# Reading an Interface Edit by Edit: A Nanobody Against a Sulfur Carrier Protein

The target is the molybdopterin synthase sulfur carrier subunit, possibly one domain of it, a small protein whose C-terminal Gly-Gly end carries sulfur during molybdenum cofactor synthesis. The binder is a nanobody, a single antibody domain that makes contact through three variable loops (CDR1, CDR2 and CDR3) and some of the framework between them. Both chains are numbered sequentially as shown.

Target sequence: MGPHRSGRRTGRGPSRGVAVTAAAEARRTPDSPVRVSGTVRYWAAAKSAAGRAEEPYLAATLAEALAAVRAAHAGRPELLRVLTVCSFLVDGDPVGGREHAEVPLTEGGTVEVLPPFAGG

Starting binder sequence: QVQLQESGGGLVQPGGSLRLSCAASGSISSNYPMGWYRQDPGKGRELVALIISGDNPDYAGSVKGRFTISRDNAKNTVYLEMSSLKPEDTAVYYCNAMSLRRPIPDETFWGQGTQVTVSS

In silico complex, binder last:
């Protein structure tokens, strides 16, 4: 009965692109969040630890993107350690204490990885 | 309580230069990391330059060597000097100040933005 299980195609919801909406029609039950593409960017000590300035993400949430980063960099213990103390900006907004699994990502968006500056 | 006001945007030809200013009013610690973001209509919002008190500035790869961020604590102002501008630099540029402390909720302050347009 809820909106996630019904063919609720009301024109009152947020507008969606025609072609994208048609593809989204096939996903009437949102069991799998739609993954989006964007860029993870490393700053300061996180850049040194990653050995690169940036890398792509393909993920629906911050948690998913960071899990993929950790998996891809399992051989870089210094990056894995630095990530435990980093702050993150998603499209410029600080994540703060929010659960990473509840932080959505956007198509063409950014995840900025910032090590501590004050006190570190 | 903190207000940020950007200025200095405009229309410039490729290869040109602009200096953006971000004047802060109210109480802002000189230890707040400050940065310039841009929002490219064809892409997500991104952090392009970062500065903290007494620290080396840091830059996104796409602007390194062309943009310079600086801070004048006496005037409570952060600058972005942009040179060798390209059409790809066309965006609304935002000044941002934030306290990045995990897992505690962050304080964030945004300006209203200033348009930079690089075209013939």
């Amino acid at each position: 009965m809820g909106p996630h299980r019904s063919g609720r195609r009301t024109g009152r919801g947020p507008s969606r692109g025609v072609a994208v909406t048609a593809a989204a029609e096939a996903r009437r039950t949102p069991d799998s969040p739609v993954r989006v593409s964007g860029t993870v960017r490393y700053w300061a000590a996180a850049k040194s630890a990653a050995g690169r300035a940036e890398e792509p993400y393909l993920a629906a949430t911050l948690a998913e993107a960071l899990a993929a980063v950790r998996a891809a960099h399992a051989g870089r213990p210094e990056l894995l350690r630095v990530l435990t103390v980093c702050s993150f900006l998603v499209d410029g907004d600080p994540v703060g204490g929010r659960e990473h699994a509840e932080v959505p990502l956007t198509e063409g968006g950014t995840v900025e990885v910032l090590p501590p500056f004050a006190g570190g | 309580q903190v207000q940020l006001q950007e200025s200095g945007g405009g229309l410039v030809q490729p290869g040109g230069s602009l200096r953006l200013s971000c004047a802060a009013s109210g109480s802002i610690s000189s230890n707040y990391p400050m940065g310039w973001y841009r929002q490219d209509p064809g892409k997500g919002r991104e952090l392009v330059a970062l500065i903290i008190s007494g620290d080396n500035p840091d830059y996104a790869g796409s602007v390194k060597g062309r943009f310079t961020i600086s801070r004048d604590n006496a005037k409570n102002t952060v600058y972005l000097e942009m040179s060798s501008l390209k059409p790809e630099d066309t965006a609304v540029y935002y000044c941002n100040a934030m306290s990045l402390r995990r897992p505690i909720p962050d304080e964030t302050f945004w300006g209203q933005g200033t348009q930079v347009t690089v075209s013939s």

The structures here are computer models, and every verdict on binding is likewise a computed prediction, not a laboratory measurement.

The target's site mixes three kinds of surface. Strand residues W43, L89 and L114 offer nonpolar area, as does F117 in the C-terminal tail. Charged residues R41, K47 and E112 lie among them. The tail ends in G119 and G120, which have no side chains to grip, only backbone and a small surface.

In the starting design, the binder's CDR2 residue D58 pairs with target K47, framework residue E46 pairs with target R41, and CDR3 runs along T84 to C86, L114 and F117. Each step below edits the baseline, meaning the best design so far.

## 1. R102→W with D106→E

Together, these two CDR3 edits leave predicted binding unchanged relative to the baseline. Binder R102 hydrogen-bonds through its side chain to the backbone of target T84 and C86, and lies against V85 and C86. W102 gives that up and rests on P116 instead. D106 only grazes P94 and G96, and E106 finds no lasting contact. Tryptophan's broad nonpolar surface may offset the lost polar contacts, but the pair cannot be separated. The baseline stays as it was.

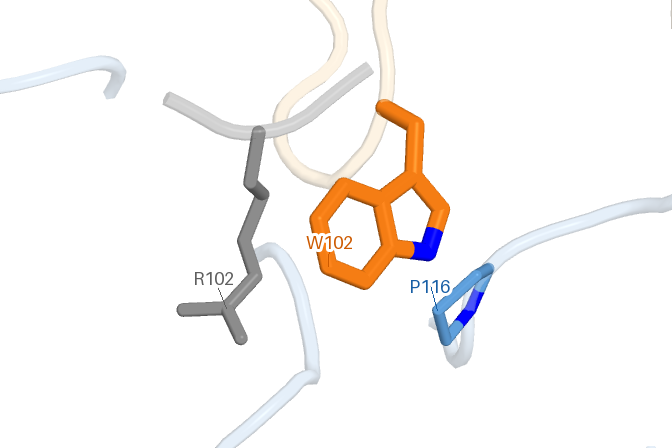
The edit R102→W near target P116, with the old side chain in gray, the new one in orange and the target in blue. In every panel, a dashed line is a polar contact in that particular model; the text counts only contacts that most of the models share.

## 2. P105→I

There is reason to expect that this CDR3 edit makes binding to the target stronger. In the baseline, P105 has no lasting contact. I105 forms a backbone hydrogen bond to target S87 and lies against S87 and L114, while neighboring L100 lets go of L114. A likely reason is that isoleucine's larger nonpolar side chain suits the nonpolar surface of L114. I105 is carried forward into the new baseline.

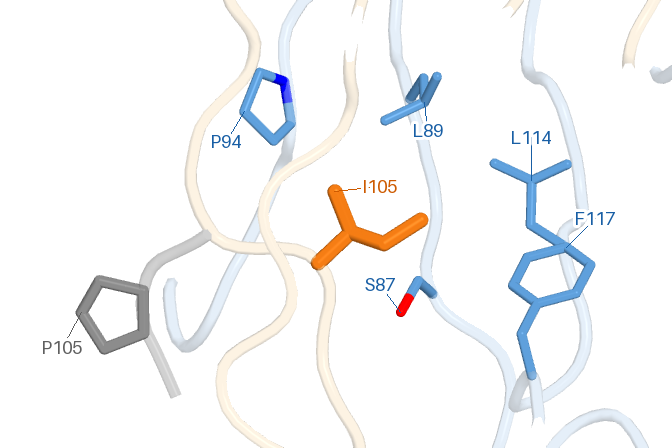
The edit P105→I, shown with target residues S87, L89, P94, L114 and F117.

## 3. Y59→D

The predicted binding call for Y59→D, in CDR2, is a loss. Y59 makes a backbone hydrogen bond to target K47; D59 merely grazes A44. The whole pose shifts, and other contacts go with it: L47's backbone bond to E112, and D58's hold on W43 and A44. Because the lost K47 bond came from the backbone, which every residue has, the shift in pose probably matters more than any missing side-chain group. The baseline keeps Y59.

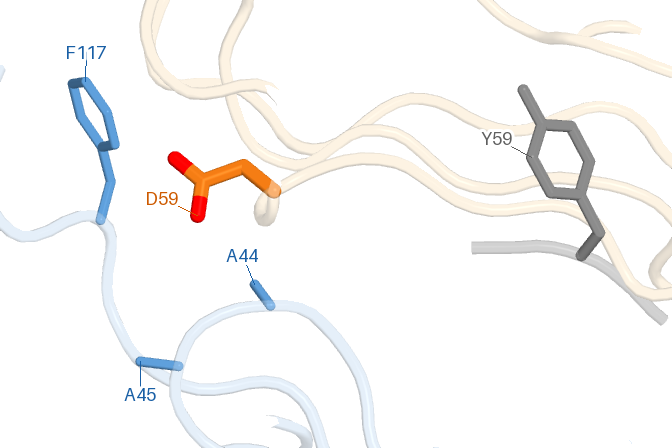
The edit Y59→D, shown with target residues A44, A45 and F117.

## 4. L50→P with E107→Q

With L50→P in CDR2 and E107→Q in CDR3, predicted binding is weakened relative to the baseline. L50 lies against both W43 and F117 of the target, whereas P50 keeps only W43. E107 brushes P94, and Q107 has no lasting contact. The backbone bond from L47 to E112 also disappears. Proline's smaller nonpolar side chain may cover less of this surface, though the two edits came together and neither can be blamed alone. Neither is kept.

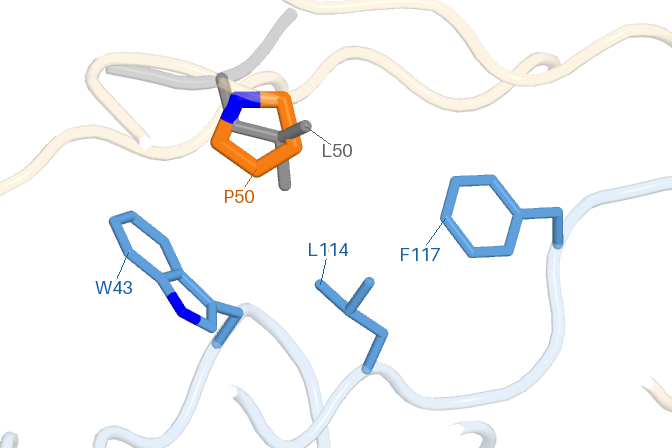
The edit L50→P, shown with target residues W43, L114 and F117.

## 5. P103→A

There is reason to expect that P103→A, in CDR3, makes binding neither stronger nor weaker. P103 lightly touches target S87 and P116, and A103 does much the same, adding a light touch on F117. Elsewhere, I105 gains L89, while L47 loses its backbone bond to E112 and I104 loses G96. Both side chains are small and nonpolar, which may be why little changes. The baseline keeps P103.

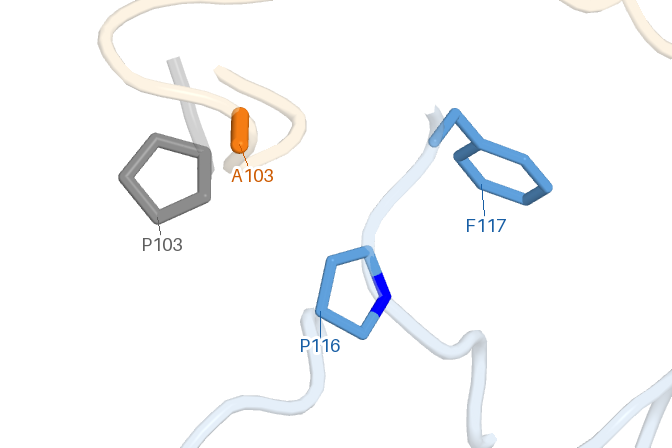
The edit P103→A, shown with target residues P116 and F117.

## 6. D58→S with L100→Y

The predicted binding call for D58→S in CDR2 with L100→Y in CDR3 is a loss. D58 does three jobs: it lies against target W43, hydrogen-bonds to the backbone of A44 and forms a salt bridge with K47. S58 retains only the A44 bond. At position 100, leucine and tyrosine both rest on F117. Serine has no charge to offer K47, a plausible cost, but the result belongs to the pair. The baseline is unchanged.

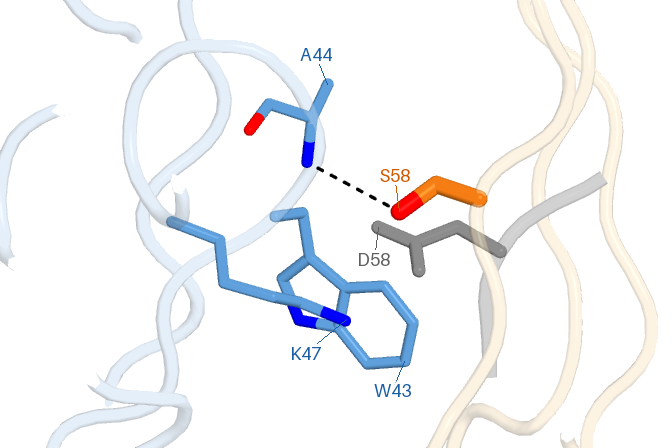
The edit D58→S, shown with target residues W43, A44 and K47.

## 7. P103→G with I104→R

These neighboring CDR3 edits leave predicted binding improved relative to the baseline. P103 only skims S87 and P116, while G103 shares a backbone-to-backbone hydrogen bond with target F117. I104 rests on G96; R104 instead lies against V85 and hydrogen-bonds to its backbone through the side chain. Arginine's polar end can satisfy exposed backbone in a way isoleucine cannot, which may contribute. The gain belongs to the two together, and both G103 and R104 are carried forward.

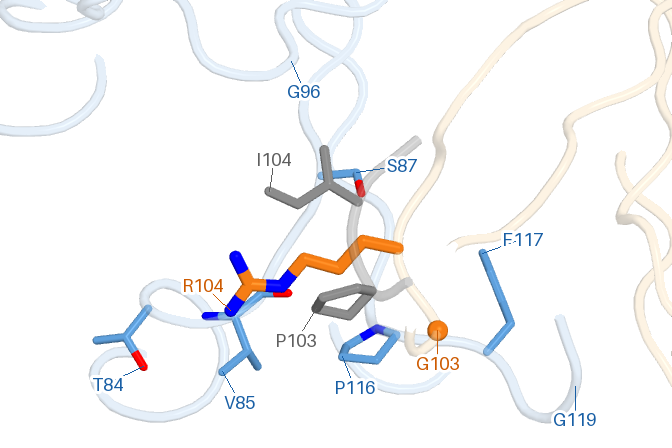
The edits P103→G and I104→R, shown with target residues T84, V85, S87, G96, P116, F117 and G119.

## 8. L50→W

There is reason to expect that L50→W, in CDR2, makes binding to the target much weaker. On contacts alone this is surprising: L50 lies against W43, while W50 reaches W43, L114 and F117. The one listed loss is N31, in CDR1, coming away from G119. Tryptophan may simply be too bulky for this spot, but the contacts do not fully explain so large a drop. L50 stays in the baseline.

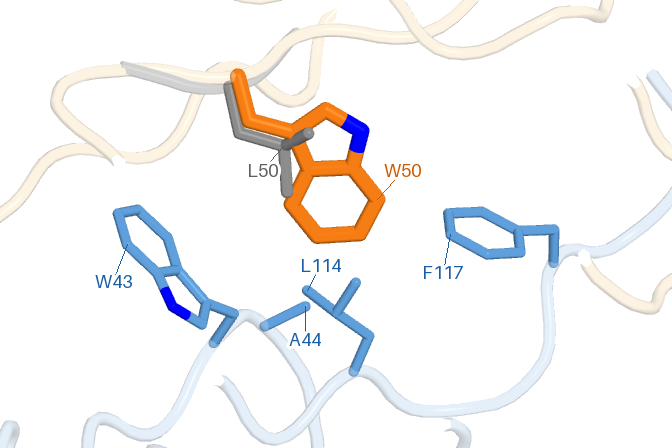
The edit L50→W, shown with target residues W43, A44, L114 and F117.

## 9. D58→E

The predicted binding call for D58→E, in CDR2, is a loss. E58 keeps the salt bridge with target K47 and still lies against W43, now touching A44 too, but the hydrogen bond to A44's backbone is gone. Y59's backbone bond to K47 is also lost, and L50 trades W43 for F117. The two acids carry the same charge, so glutamate's extra length is the likely problem. D58 remains.

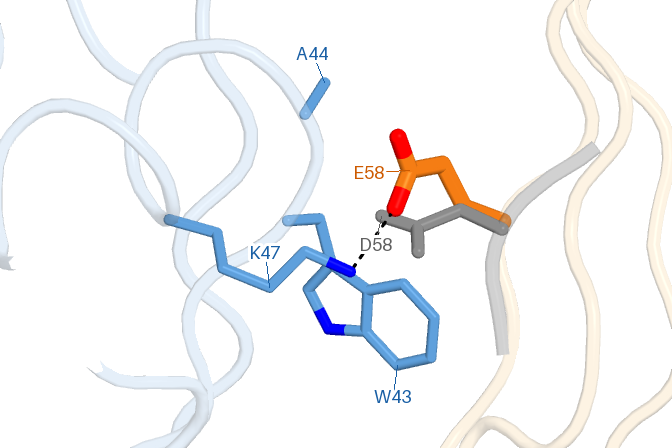
The edit D58→E, shown with target residues W43, A44 and K47.

## 10. E107→Q

Tested alone on the current baseline, this CDR3 edit leaves predicted binding unchanged. Neither E107 nor Q107 has a lasting contact with the target, so swapping a charged side chain for a neutral one of similar size probably has little to act on. R102 does gain a backbone-to-backbone hydrogen bond with target G120, without a visible benefit in the prediction. The baseline retains E107.

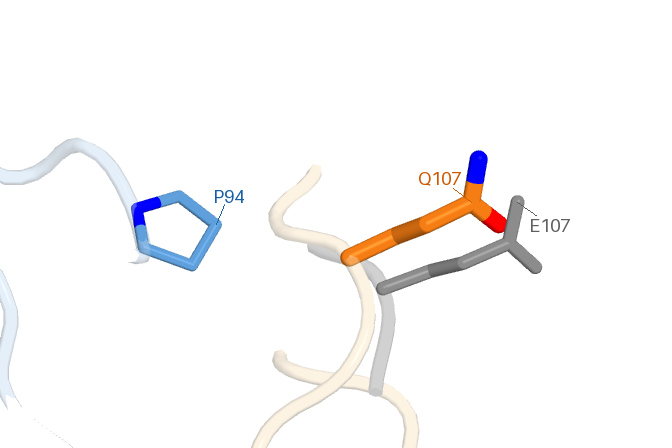
The edit E107→Q, shown with target residue P94.

## 11. P33→K with D58→V

There is reason to expect that P33→K in CDR1 with D58→V in CDR2 makes binding much weaker. In the baseline, P33 rests on target F117, and D58 holds W43, A44 and K47. The model gives no trustworthy placement for the edited binder, so its new contacts cannot be described. Valine cannot form a salt bridge with K47, and lysine brings a charge toward nonpolar F117; either could hurt, and the pair does not say which. Both edits are dropped.

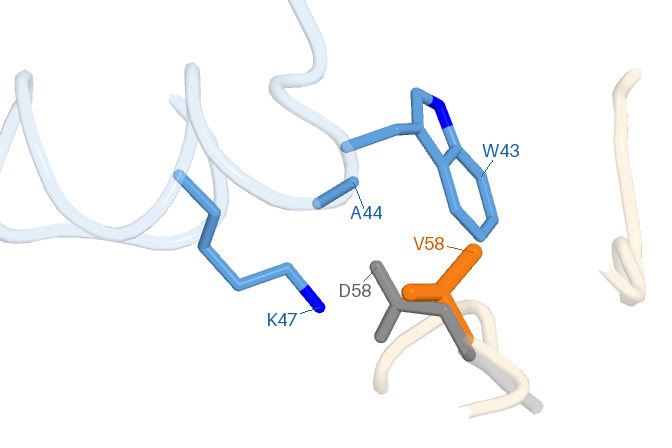
The edit D58→V, laid onto the earlier design's pose, with target residues W43, A44 and K47.

## 12. L100→F

The predicted binding call for L100→F, in CDR3, is a gain. L100 rests on target F117; F100 does too, and adds a backbone-to-backbone hydrogen bond with G119. Nearby, Y32 reaches G120, Y37 reaches L89 and R45 bonds with D91, backbone to backbone. In exchange, G103 loses its backbone bond with F117, and I105 leaves L114 and F117. An aromatic ring plausibly suits aromatic F117. F100 joins the baseline.

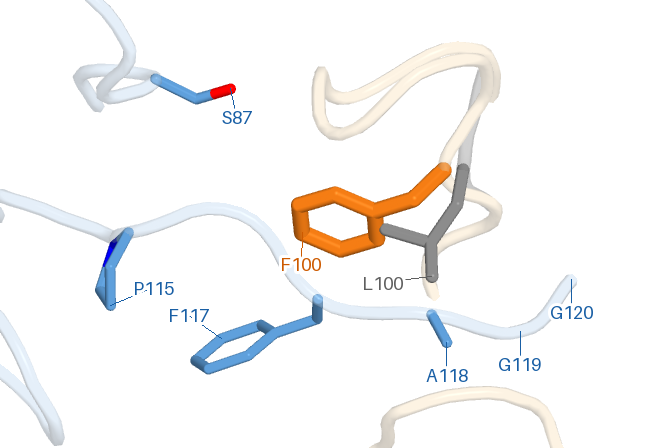
The edit L100→F, shown with target residues S87, P115, F117, A118, G119 and G120.

## 13. P33→A

With P33→A, in CDR1, predicted binding is unchanged relative to the baseline. P33 lies against target F117, while the smaller A33 scarcely reaches it. L50 also leaves F117, and Y32 and S99 both leave G120. Those losses would suggest a cost, and the contacts do not explain why none is predicted. The baseline keeps P33.

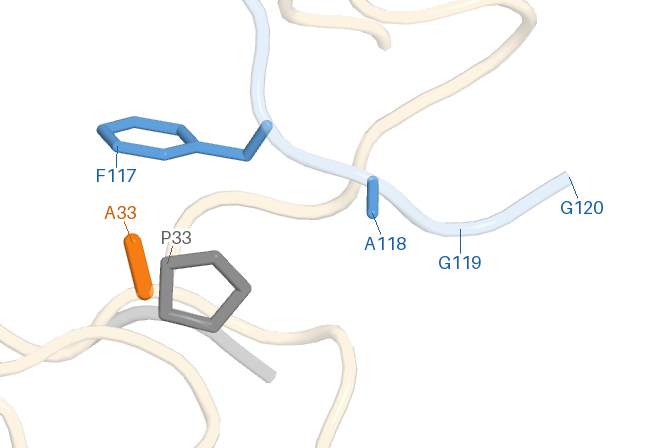
The edit P33→A, shown with target residues F117, A118, G119 and G120.

## 14. G103→I

There is reason to expect that G103→I, in CDR3, makes binding much weaker. G103 grazes V85, S87, P116 and F117; I103 grazes V85, S87 and G120. The larger changes are nearby: Y32 and S99 leave G120, and M98 leaves L114, against one gain, T108 on P94. Glycine has no side chain, so isoleucine's bulk may push neighboring residues off the tail. G103 is retained.

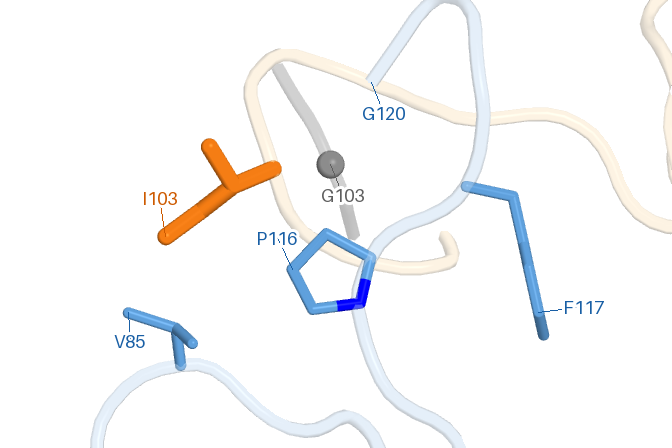
The edit G103→I, shown with target residues V85, P116, F117 and G120.

## 15. S99→R

The predicted binding call for S99→R, in CDR3, is a large loss. Small S99 sits against target G120, but R99 finds no lasting contact. Y32 also leaves G120, Y37 leaves L89 and R45 loses its backbone bond with D91, while I105 regains L114 and T108 gains P94. Arginine is probably too large for the place serine fills beside G120. The baseline holds on to S99.

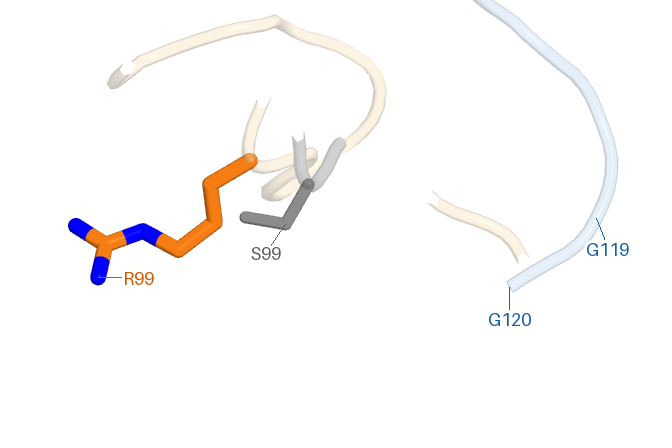
The edit S99→R, shown with target residues G119 and G120.

## 16. G103→D

This CDR3 edit leaves predicted binding far weaker relative to the baseline. G103 makes only light contacts, and D103 gains a firmer one with target P116. Yet S99 leaves G120, and F100 loses its backbone bond with G119. As with isoleucine at this position, the likely trouble is a side chain where glycine has none. G103 stays.

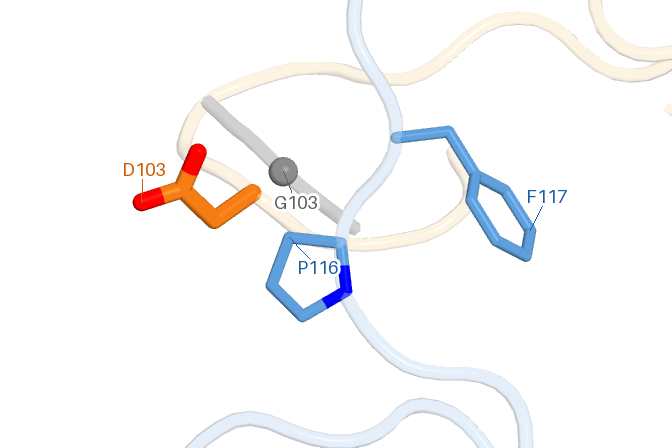
The edit G103→D, shown with target residues P116 and F117.

## 17. D58→M with F100→S

There is reason to expect that D58→M in CDR2 with F100→S in CDR3 makes binding much weaker. M58 gives up W43, A44 and K47 and rests on F117 instead. S100 has no lasting contact, where F100 held F117 and G119. The pose shifts: R45 loses its backbone bonds with D91 and G92, and Y32 leaves G120, though I105 gains F117 and T108 gains P94. Methionine's lack of charge and serine's small size may both matter, but their shares cannot be divided. Neither edit is kept.

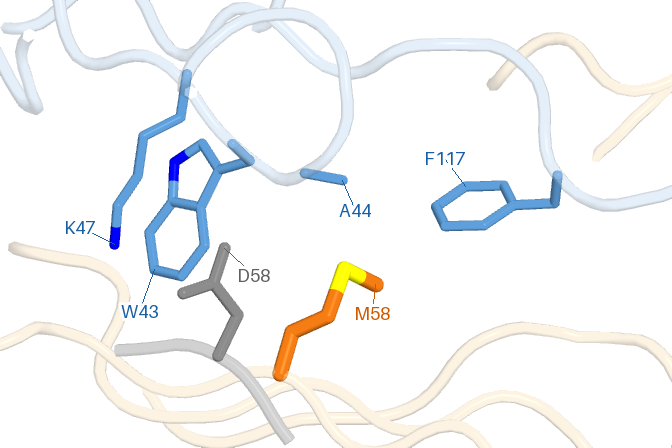
The edit D58→M, shown with target residues W43, A44, K47 and F117.

## The best design

The best design is the baseline left by L100→F. It differs from the start by L100→F, P103→G, I104→R and P105→I, all in CDR3, and is predicted to bind far better than the start.

Best binder sequence: QVQLQESGGGLVQPGGSLRLSCAASGSISSNYPMGWYRQDPGKGRELVALIISGDNPDYAGSVKGRFTISRDNAKNTVYLEMSSLKPEDTAVYYCNAMSFRRGRIDETFWGQGTQVTVSS

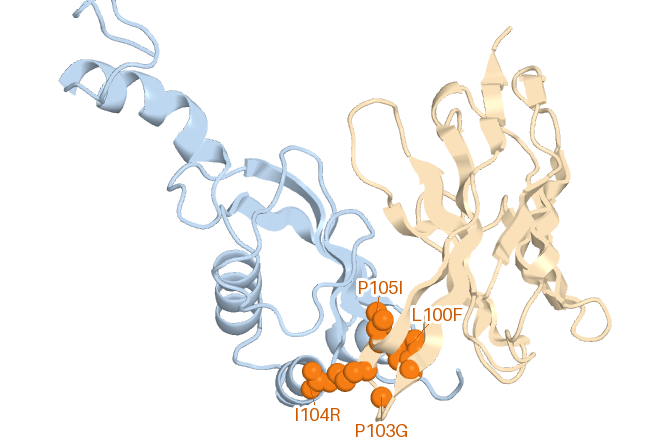
The whole complex, with the target in pale blue, the binder in pale orange and the side chains that differ from the start as orange spheres.

## What this target wants from a binder

The predictions favor a short acid at binder position 58, where aspartate reaches W43, A44 and K47 of the target together. Glutamate alone is predicted to be worse, so charge by itself is not enough. Serine, valine and methionine also fared worse, though each came with a second edit.

Position 50 favors a mid-sized nonpolar side chain such as leucine against W43 and F117. Tryptophan is strongly disfavored; proline did poorly only in company. At position 100, phenylalanine is favored over leucine against F117. Tyrosine and serine were tried there only alongside changes at D58, so they remain unsettled.

Along the rest of CDR3, isoleucine suits position 105, beside S87. Arginine at 104 can reach the backbone near V85, but its gain was shared with glycine at 103. Once glycine is in place, larger side chains there are predicted to be costly, as is arginine in place of serine at 99: near the tail, small is safer. Tyrosine is favored over aspartate at 59.

Positions 33 and 107 look more forgiving, since alanine and glutamine respectively change little when tested alone. The main things to avoid are bulk beside the glycine tail and the loss of aspartate's combined contacts around K47. A new contact is no guarantee either, since tryptophan at 50 gained several and was still predicted to bind far worse.